# Mutating a minibinder against a Riflebacteria acylphosphatase

The target was an acylphosphatase from unclassified Candidatus Riflebacteria.

Target sequence: MAENELIRIRLLVRGRVQGVGFRRFVWRVAQSLPIGGWVKNQPEGSVEIEACGAIGHIGHFISDVRAGSFLSRVDEIEELRREKLNQMPDAVFEIR

Starting binder sequence: RRRRRRRRREEAEEFYRIRRRWTRRLGEREYRLALSIIALVEEAAEEFGLSRREARRYFRELLRDFSPEERRDFFSLYLEYEAIEERFRRQ

The predicted pose of the binder on its target:
Amino acid sequence: MAENELIRIRLLVRGRVQGVGFRRFVWRVAQSLPIGGWVKNQPEGSVEIEACGAIGHIGHFISDVRAGSFLSRVDEIEELRREKLNQMPDAVFEIR
Amino acid sequence: RRRRRRRRREEAEEFYRIRRRWTRRLGEREYRLALSIIALVEEAAEEFGLSRREARRYFRELLRDFSPEERRDFFSLYLEYEAIEERFRRQ
């Protein structure tokens, strides 16, 4: 896909990612990129993310998430689904 | 509705400018580190009801083993984020 193409991607992040400021870190990273979506803790200890934006920006976002935050450890990022978008949704990135 | 969307866009543009400027100054790795410490302090402030002064103090305490230059740069970045949050806080 071209780097300008818009996508919606769903990710599941595993590791030491709850209770360590990770969701807020993801939210802060997202604010510095032209992306929308959300981040949410899952009951089993993982963090689920939805991100919408240009593929190039989504790639940068995923790179930052994989690097992790000060106290976190990202062991795995699983792509749950991906779909092409025709236009950017009018949504800010939220913590859920 | 239209005013809120425009205001959200304006806020996002401020964060884009901060990321570009500070990434150039610090590099991506150091910017990410600073951002993660900011996020940690913000989470603690919310959980424990910290005042602005208390949150700033906690931020500085987390940096006690960093170089003087890193402490100055990271705190400056924290203050910029704080200022944007205050500027665009609820209507």

Every structure described here, and every gain, loss or lack of change, was computed rather than measured.

Round 1. The mutation Y31E, in the binder's second helix, made the modelled interface deteriorate sharply. Tyr31 had only grazed the target's Ser32, yet with glutamate in its place the binder could not be positioned reliably. So faint a contact does not explain the loss, and the ring may have mattered for the binder's own packing. The starting design remained the reference, the best design so far.

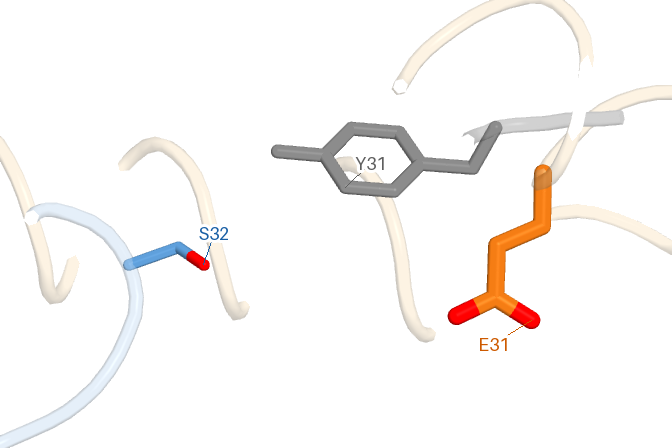
Y31E near the target's Ser32, with the variant laid onto the earlier design's pose, the old side chain in gray, the new one in orange and target residues in blue. Only one of the repeated predictions is pictured each time, with dashes for its possible hydrogen bonds; the text goes by what most predictions agree on, which may be fewer bonds.

Round 2. With R32H, also in the second helix, the modelled interface deteriorated. Arg32 had lain against the target's Phe25, Asp64 and Ala67 and formed a salt bridge with Asp64. The variant had no dependable pose and was dropped. Histidine is shorter and mostly uncharged, so it probably could not replace arginine's combination of a long packing stem and a positive tip.

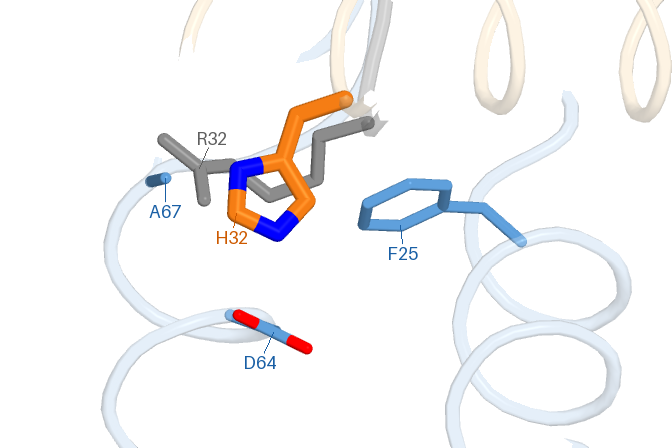
R32H with the target's Phe25, Asp64 and Ala67.

Round 3. R19Y, in the first helix, led to a deterioration of the modelled interface. Arg19 had rested on the target's Ser32, and tyrosine kept that contact while also reaching His60. The extra packing brought no benefit, perhaps because this site preferred a flexible, positively charged side chain. Arginine was retained.

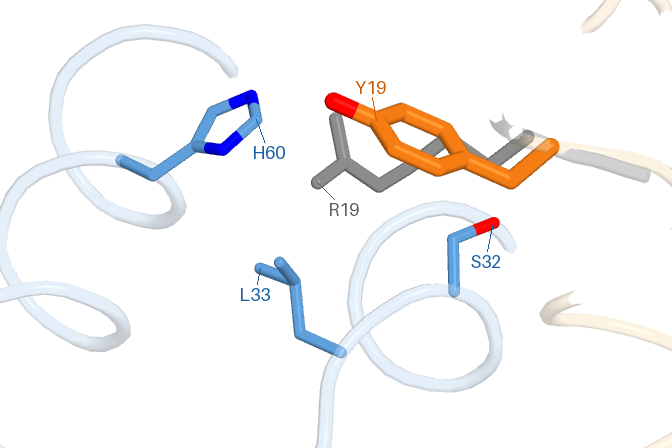
R19Y with the target's Ser32, Leu33 and His60.

Round 4. R5S, near the start of the first helix, left the modelled interface essentially unchanged. Arg5 had no consistent partner on the target, and serine only brushed the target's Asp90. The position appeared too peripheral to matter much, and the mutation was not adopted.

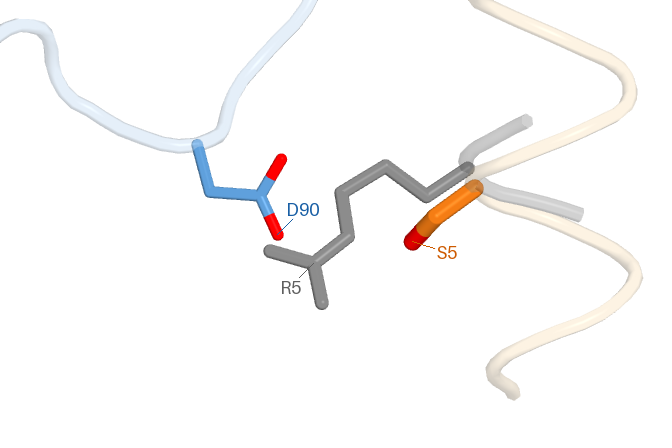
R5S with the target's Asp90.

Round 5. After the charge reversal E43R in the second helix, the modelled interface deteriorated severely. Glu43 had made a hydrogen bond to the backbone of the target's Gly21, whereas the arginine variant never settled into a reliable pose. The target's Arg23 and Arg24 follow just after this loop, so an added positive charge may have been repelled. The reference stood.

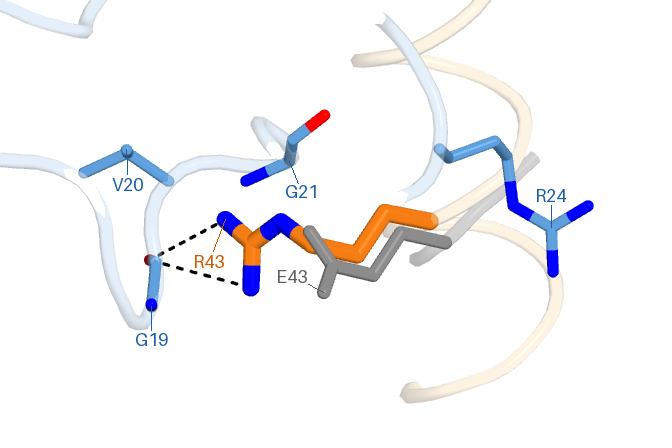
E43R with the target's Gly19, Val20, Gly21 and Arg24.

Round 6. E85D, in the fourth helix, improved the modelled interface greatly. Glu85 had both packed against the target's Arg28 and formed a salt bridge with it, and aspartate kept only the salt bridge. The contacts alone do not account for such a gain. Possibly the side chain, shorter by one methylene group, held its charge in a better position with less freedom to move. This variant became the reference.

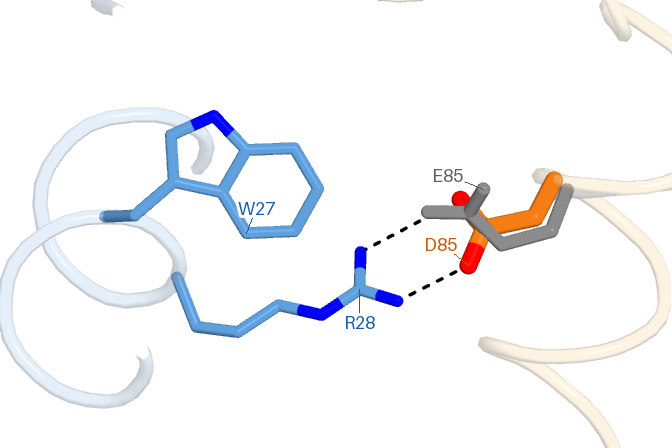
E85D with the target's Trp27 and Arg28.

Round 7. The modelled interface deteriorated with Y31H, in the second helix. The faint contact between the binder's Tyr31 and the target's Ser32 disappeared, although the binder's Arg5 now leaned on the target's Asp90. Since both glutamate and histidine had fared worse here, the larger, more hydrophobic tyrosine ring may have helped to support the binding surface. Tyr31 stayed.

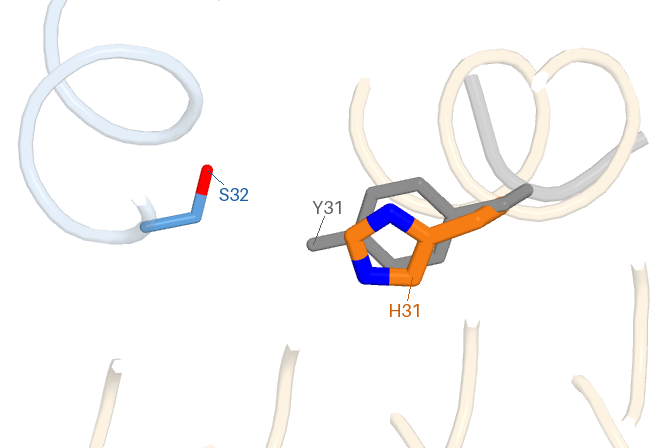
Y31H with the target's Ser32.

Round 8. S36P and E42D were made together in the second helix, and the modelled interface deteriorated drastically. Ser36 had nestled against the target's Phe25, Ser69 and Phe70, with a hydrogen bond to the Phe70 backbone. Glu42 had packed on the target's Arg24 and formed salt bridges with Arg24 and Arg28. No trustworthy pose remained. Proline tends to disrupt helices and aspartate has less reach than glutamate, so either could have been responsible. Neither was kept.

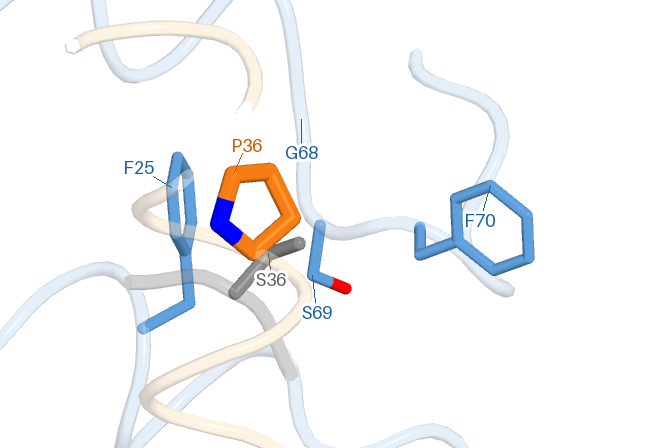
S36P with the target's Phe25, Gly68, Ser69 and Phe70.

Round 9. F15Y, in the first helix, made no appreciable difference to the modelled interface. Phenylalanine and tyrosine both lay against the target's Gln31. The shared aromatic ring presumably supplied the contact, with the added hydroxyl contributing little. The reference kept Phe15.

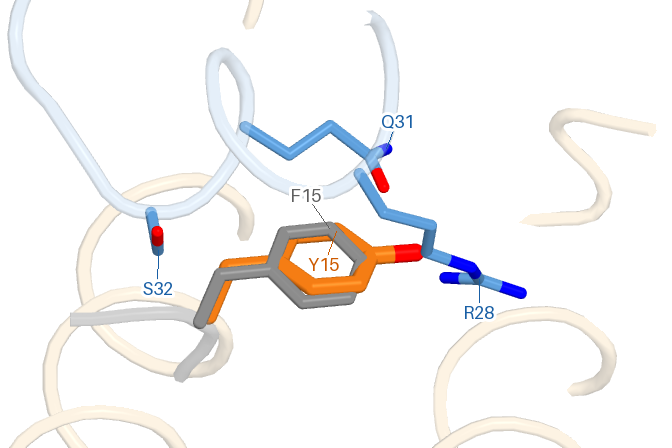
F15Y with the target's Arg28, Gln31 and Ser32.

Round 10. Pairing F15Q in the first helix with S36Q in the second caused a large deterioration of the modelled interface. The binder's placement became uncertain, and the pair was discarded. One mutation removed the ring that had rested on the target's Gln31. The other put a longer side chain where serine had fitted closely against the target's Phe25, Ser69 and Phe70. Crowding there was plausible, but the two effects could not be separated.

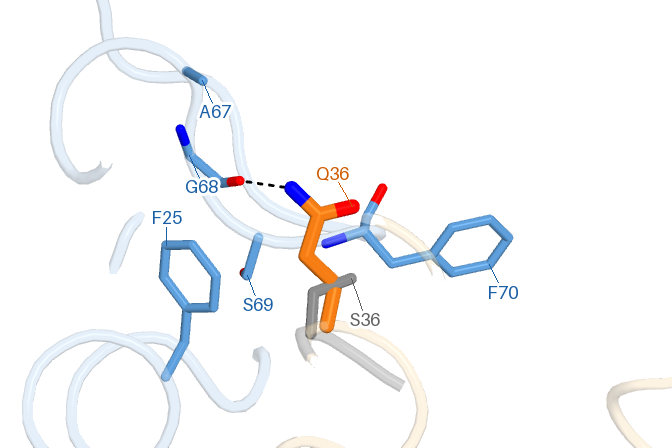
S36Q with the target's Phe25, Ala67, Gly68, Ser69 and Phe70.

Round 11. Under Y16L in the first helix and A39G in the second, the modelled interface deteriorated markedly. Tyr16 had covered the target's Ser32, Leu33 and Pro34, while leucine merely skimmed Ser32. Ala39 had packed against the target's Arg24 and Phe25, while glycine made only glancing contact with these and Gly21. The binder's Arg32, Leu35 and Ser36 also lost packing on the target's Asp64, Val29 and Phe25, respectively. Shrinking both side chains seemed to loosen the whole fit, and glycine may also have destabilized its helix. Both mutations were set aside.

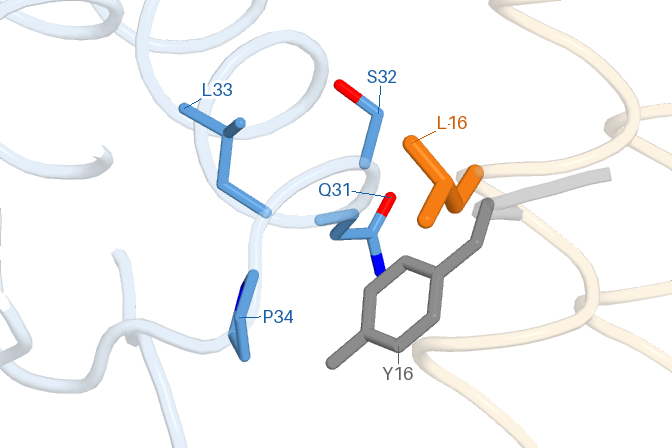
Y16L with the target's Gln31, Ser32, Leu33 and Pro34.

Round 12. R19S in the first helix, combined with E42D in the second, made the modelled interface deteriorate steeply. In the current reference, Arg19 not only packed on the target's Ser32 but also formed hydrogen bonds to Ser32 and His60 and a salt bridge with Asp64. Glu42 engaged the target's Arg24 and Arg28. The shorter replacements may have fallen short of these partners, but without a credible pose neither could be singled out. The reference was unchanged.

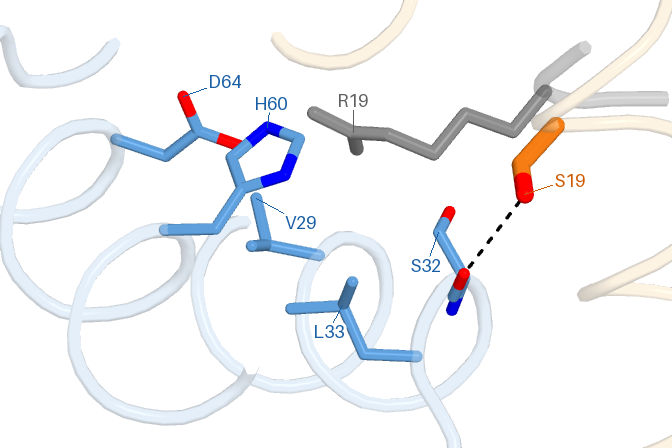
R19S with the target's Val29, Ser32, Leu33, His60 and Asp64.

Round 13. R19Q alone produced a major deterioration of the modelled interface. Glutamine still touched the target's Ser32 but made neither arginine's hydrogen bonds nor its salt bridge to Asp64. The binder's Glu28 no longer sat near the like-charged Asp64, yet that apparent relief did not compensate. Polarity without arginine's length and charge seemed insufficient, and the variant was dropped.

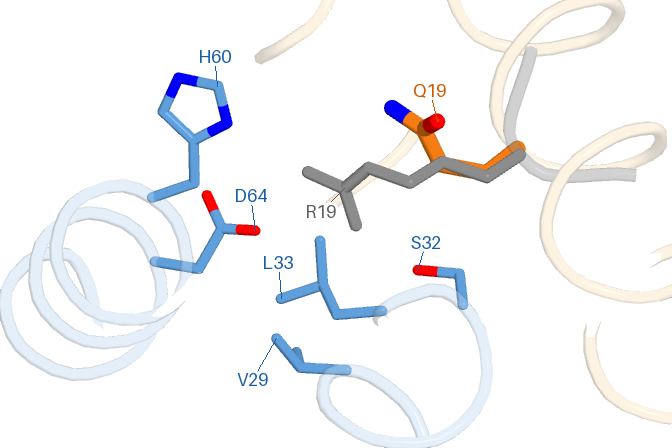
R19Q with the target's Val29, Ser32, Leu33, His60 and Asp64.

Round 14. The modelled interface deteriorated heavily with R19I. Isoleucine packed on the target's Ser32 but could make none of arginine's polar interactions, and the binder's Tyr16 slipped off the target's Leu33 and Pro34. The binder's Glu43 gained a salt bridge with the target's Arg23, and its Glu28 again moved clear of Asp64, but these did not make up the loss. Every replacement at position 19 had removed a long, positive side chain, which suggested that reach and charge were what counted. Arg19 stayed.

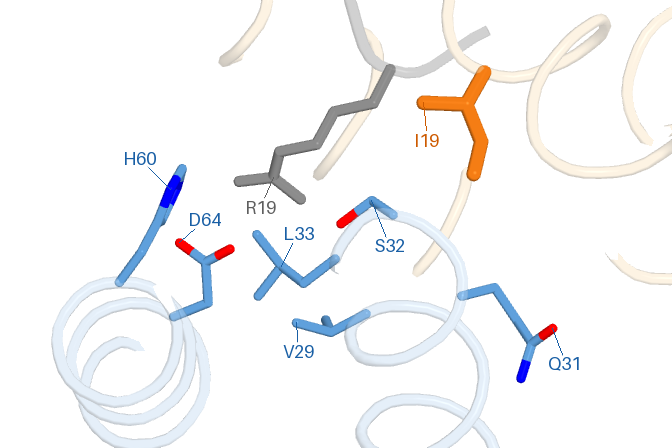
R19I with the target's Val29, Gln31, Ser32, Leu33, His60 and Asp64.

Round 15. F15H in the first helix came with E42L in the second, and the modelled interface deteriorated substantially. Histidine kept the contact with the target's Gln31, added packing on Trp27 and formed a hydrogen bond to Arg28. Leucine, however, gave up the salt bridges of Glu42 to the target's Arg24 and Arg28 and scarcely reached Arg28. The binder's Tyr16 also lost its packing on the target's Leu33 and Pro34, as did its Arg32 on Asp64. Removing an acid from between two arginines was the likelier cause, though neither mutation was tested alone. Neither was carried forward.

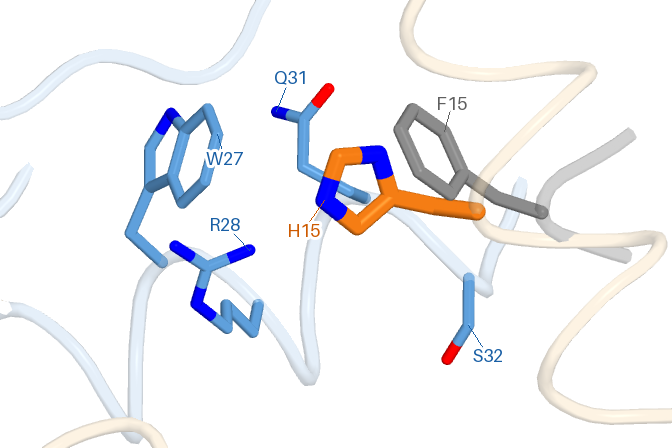
F15H with the target's Trp27, Arg28, Gln31 and Ser32.

Round 16. D85H, in the fourth helix, brought a severe deterioration of the modelled interface. Asp85 had formed a salt bridge with the target's Arg28, and with histidine no convincing arrangement of the complex emerged. A bulkier ring with no negative charge was probably a poor partner for that arginine. The reference kept its aspartate.

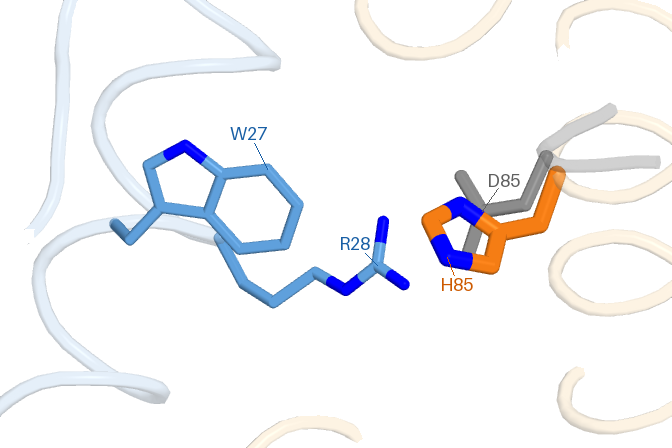
D85H with the target's Trp27 and Arg28.

Round 17. With E43Y in the second helix and Y81I in the fourth, the modelled interface improved. Glu43 had touched the target's Gly21 and formed a hydrogen bond to its backbone. Tyrosine gave up that bond but spread across Gly19, Val20 and Gly21. Meanwhile Ile81 hardly met the target's Arg28, on which Tyr81 had packed. Glycines leave the backbone exposed, so the loop may have suited a flat, neutral ring, though the gain could be credited only to the pair. Both mutations entered the new reference.

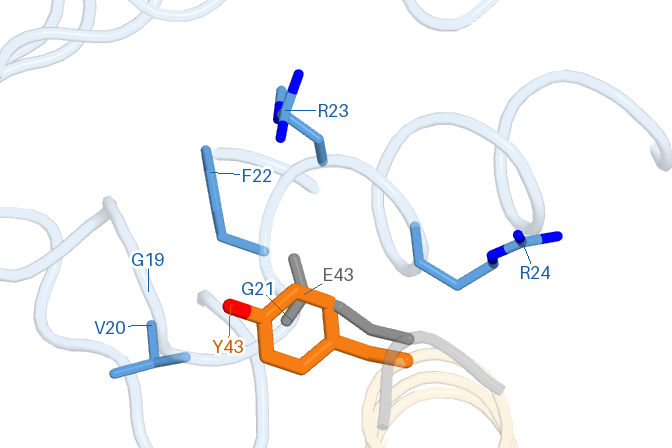
E43Y with the target's loop and helix residues from Gly19 to Arg24.

Round 18. D85N, in the fourth helix, caused the modelled interface to deteriorate sharply. Asparagine is almost the same size as aspartate but neutral, and the salt bridge with the target's Arg28 became an ordinary hydrogen bond. Together with the histidine and glutamate results, this suggested that the position needed a negative charge, preferably on a short side chain. Asp85 was retained.

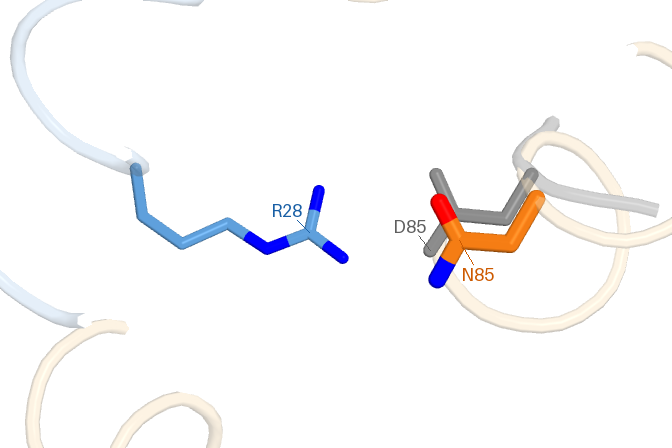
D85N with the target's Arg28.

The best design overall came from round 17 and carried E43Y, Y81I and E85D. Its modelled interface was greatly improved over the start and was predicted with confidence.

Final binder sequence: RRRRRRRRREEAEEFYRIRRRWTRRLGEREYRLALSIIALVEYAAEEFGLSRREARRYFRELLRDFSPEERRDFFSLYLEIEAIDERFRRQ

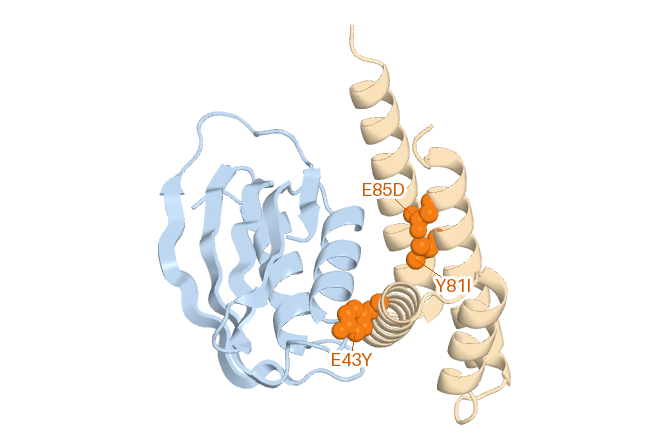
The final complex, with the target in pale blue, the binder in pale orange and the side chains that differ from the start as orange spheres.

Taken together, the predictions favored acidic side chains facing the target's Arg24 and Arg28. In the final model, the binder's Asp85 and Glu42 paired with Arg28, and its Glu46 with Arg24. The evidence was clearest at position 85, where aspartate outperformed glutamate, asparagine and histidine. Opposite the target's Asp64, the predictions favored arginine at binder positions 32 and 19, although Arg19 finally showed only packing on Ser32 and Leu33, so its polar contacts were less certain.

Between these charged sites, the favored designs fitted the second helix closely to the target. The binder's small Ser36 and Ala39 lay against the target's Phe25, with Ser36 also bonded to the Phe70 backbone. Its Leu33, Ile37 and Leu40, never mutated, covered the target's Phe70. Aromatic rings lined the edges: phenylalanine or tyrosine at position 15 on the target's Gln31, Tyr16 over Ser32 to Pro34, and Tyr43, adopted alongside Ile81, over Gly19 to Gly21.

The predictions argued against a positive charge at binder position 43, a neutral residue at 85, and the tested replacements for Arg19, Tyr31 and Arg32. Less firmly, because the mutations came in pairs, they disfavored shortening or neutralizing Glu42, putting proline or glutamine at 36, and trimming Tyr16 or Ala39.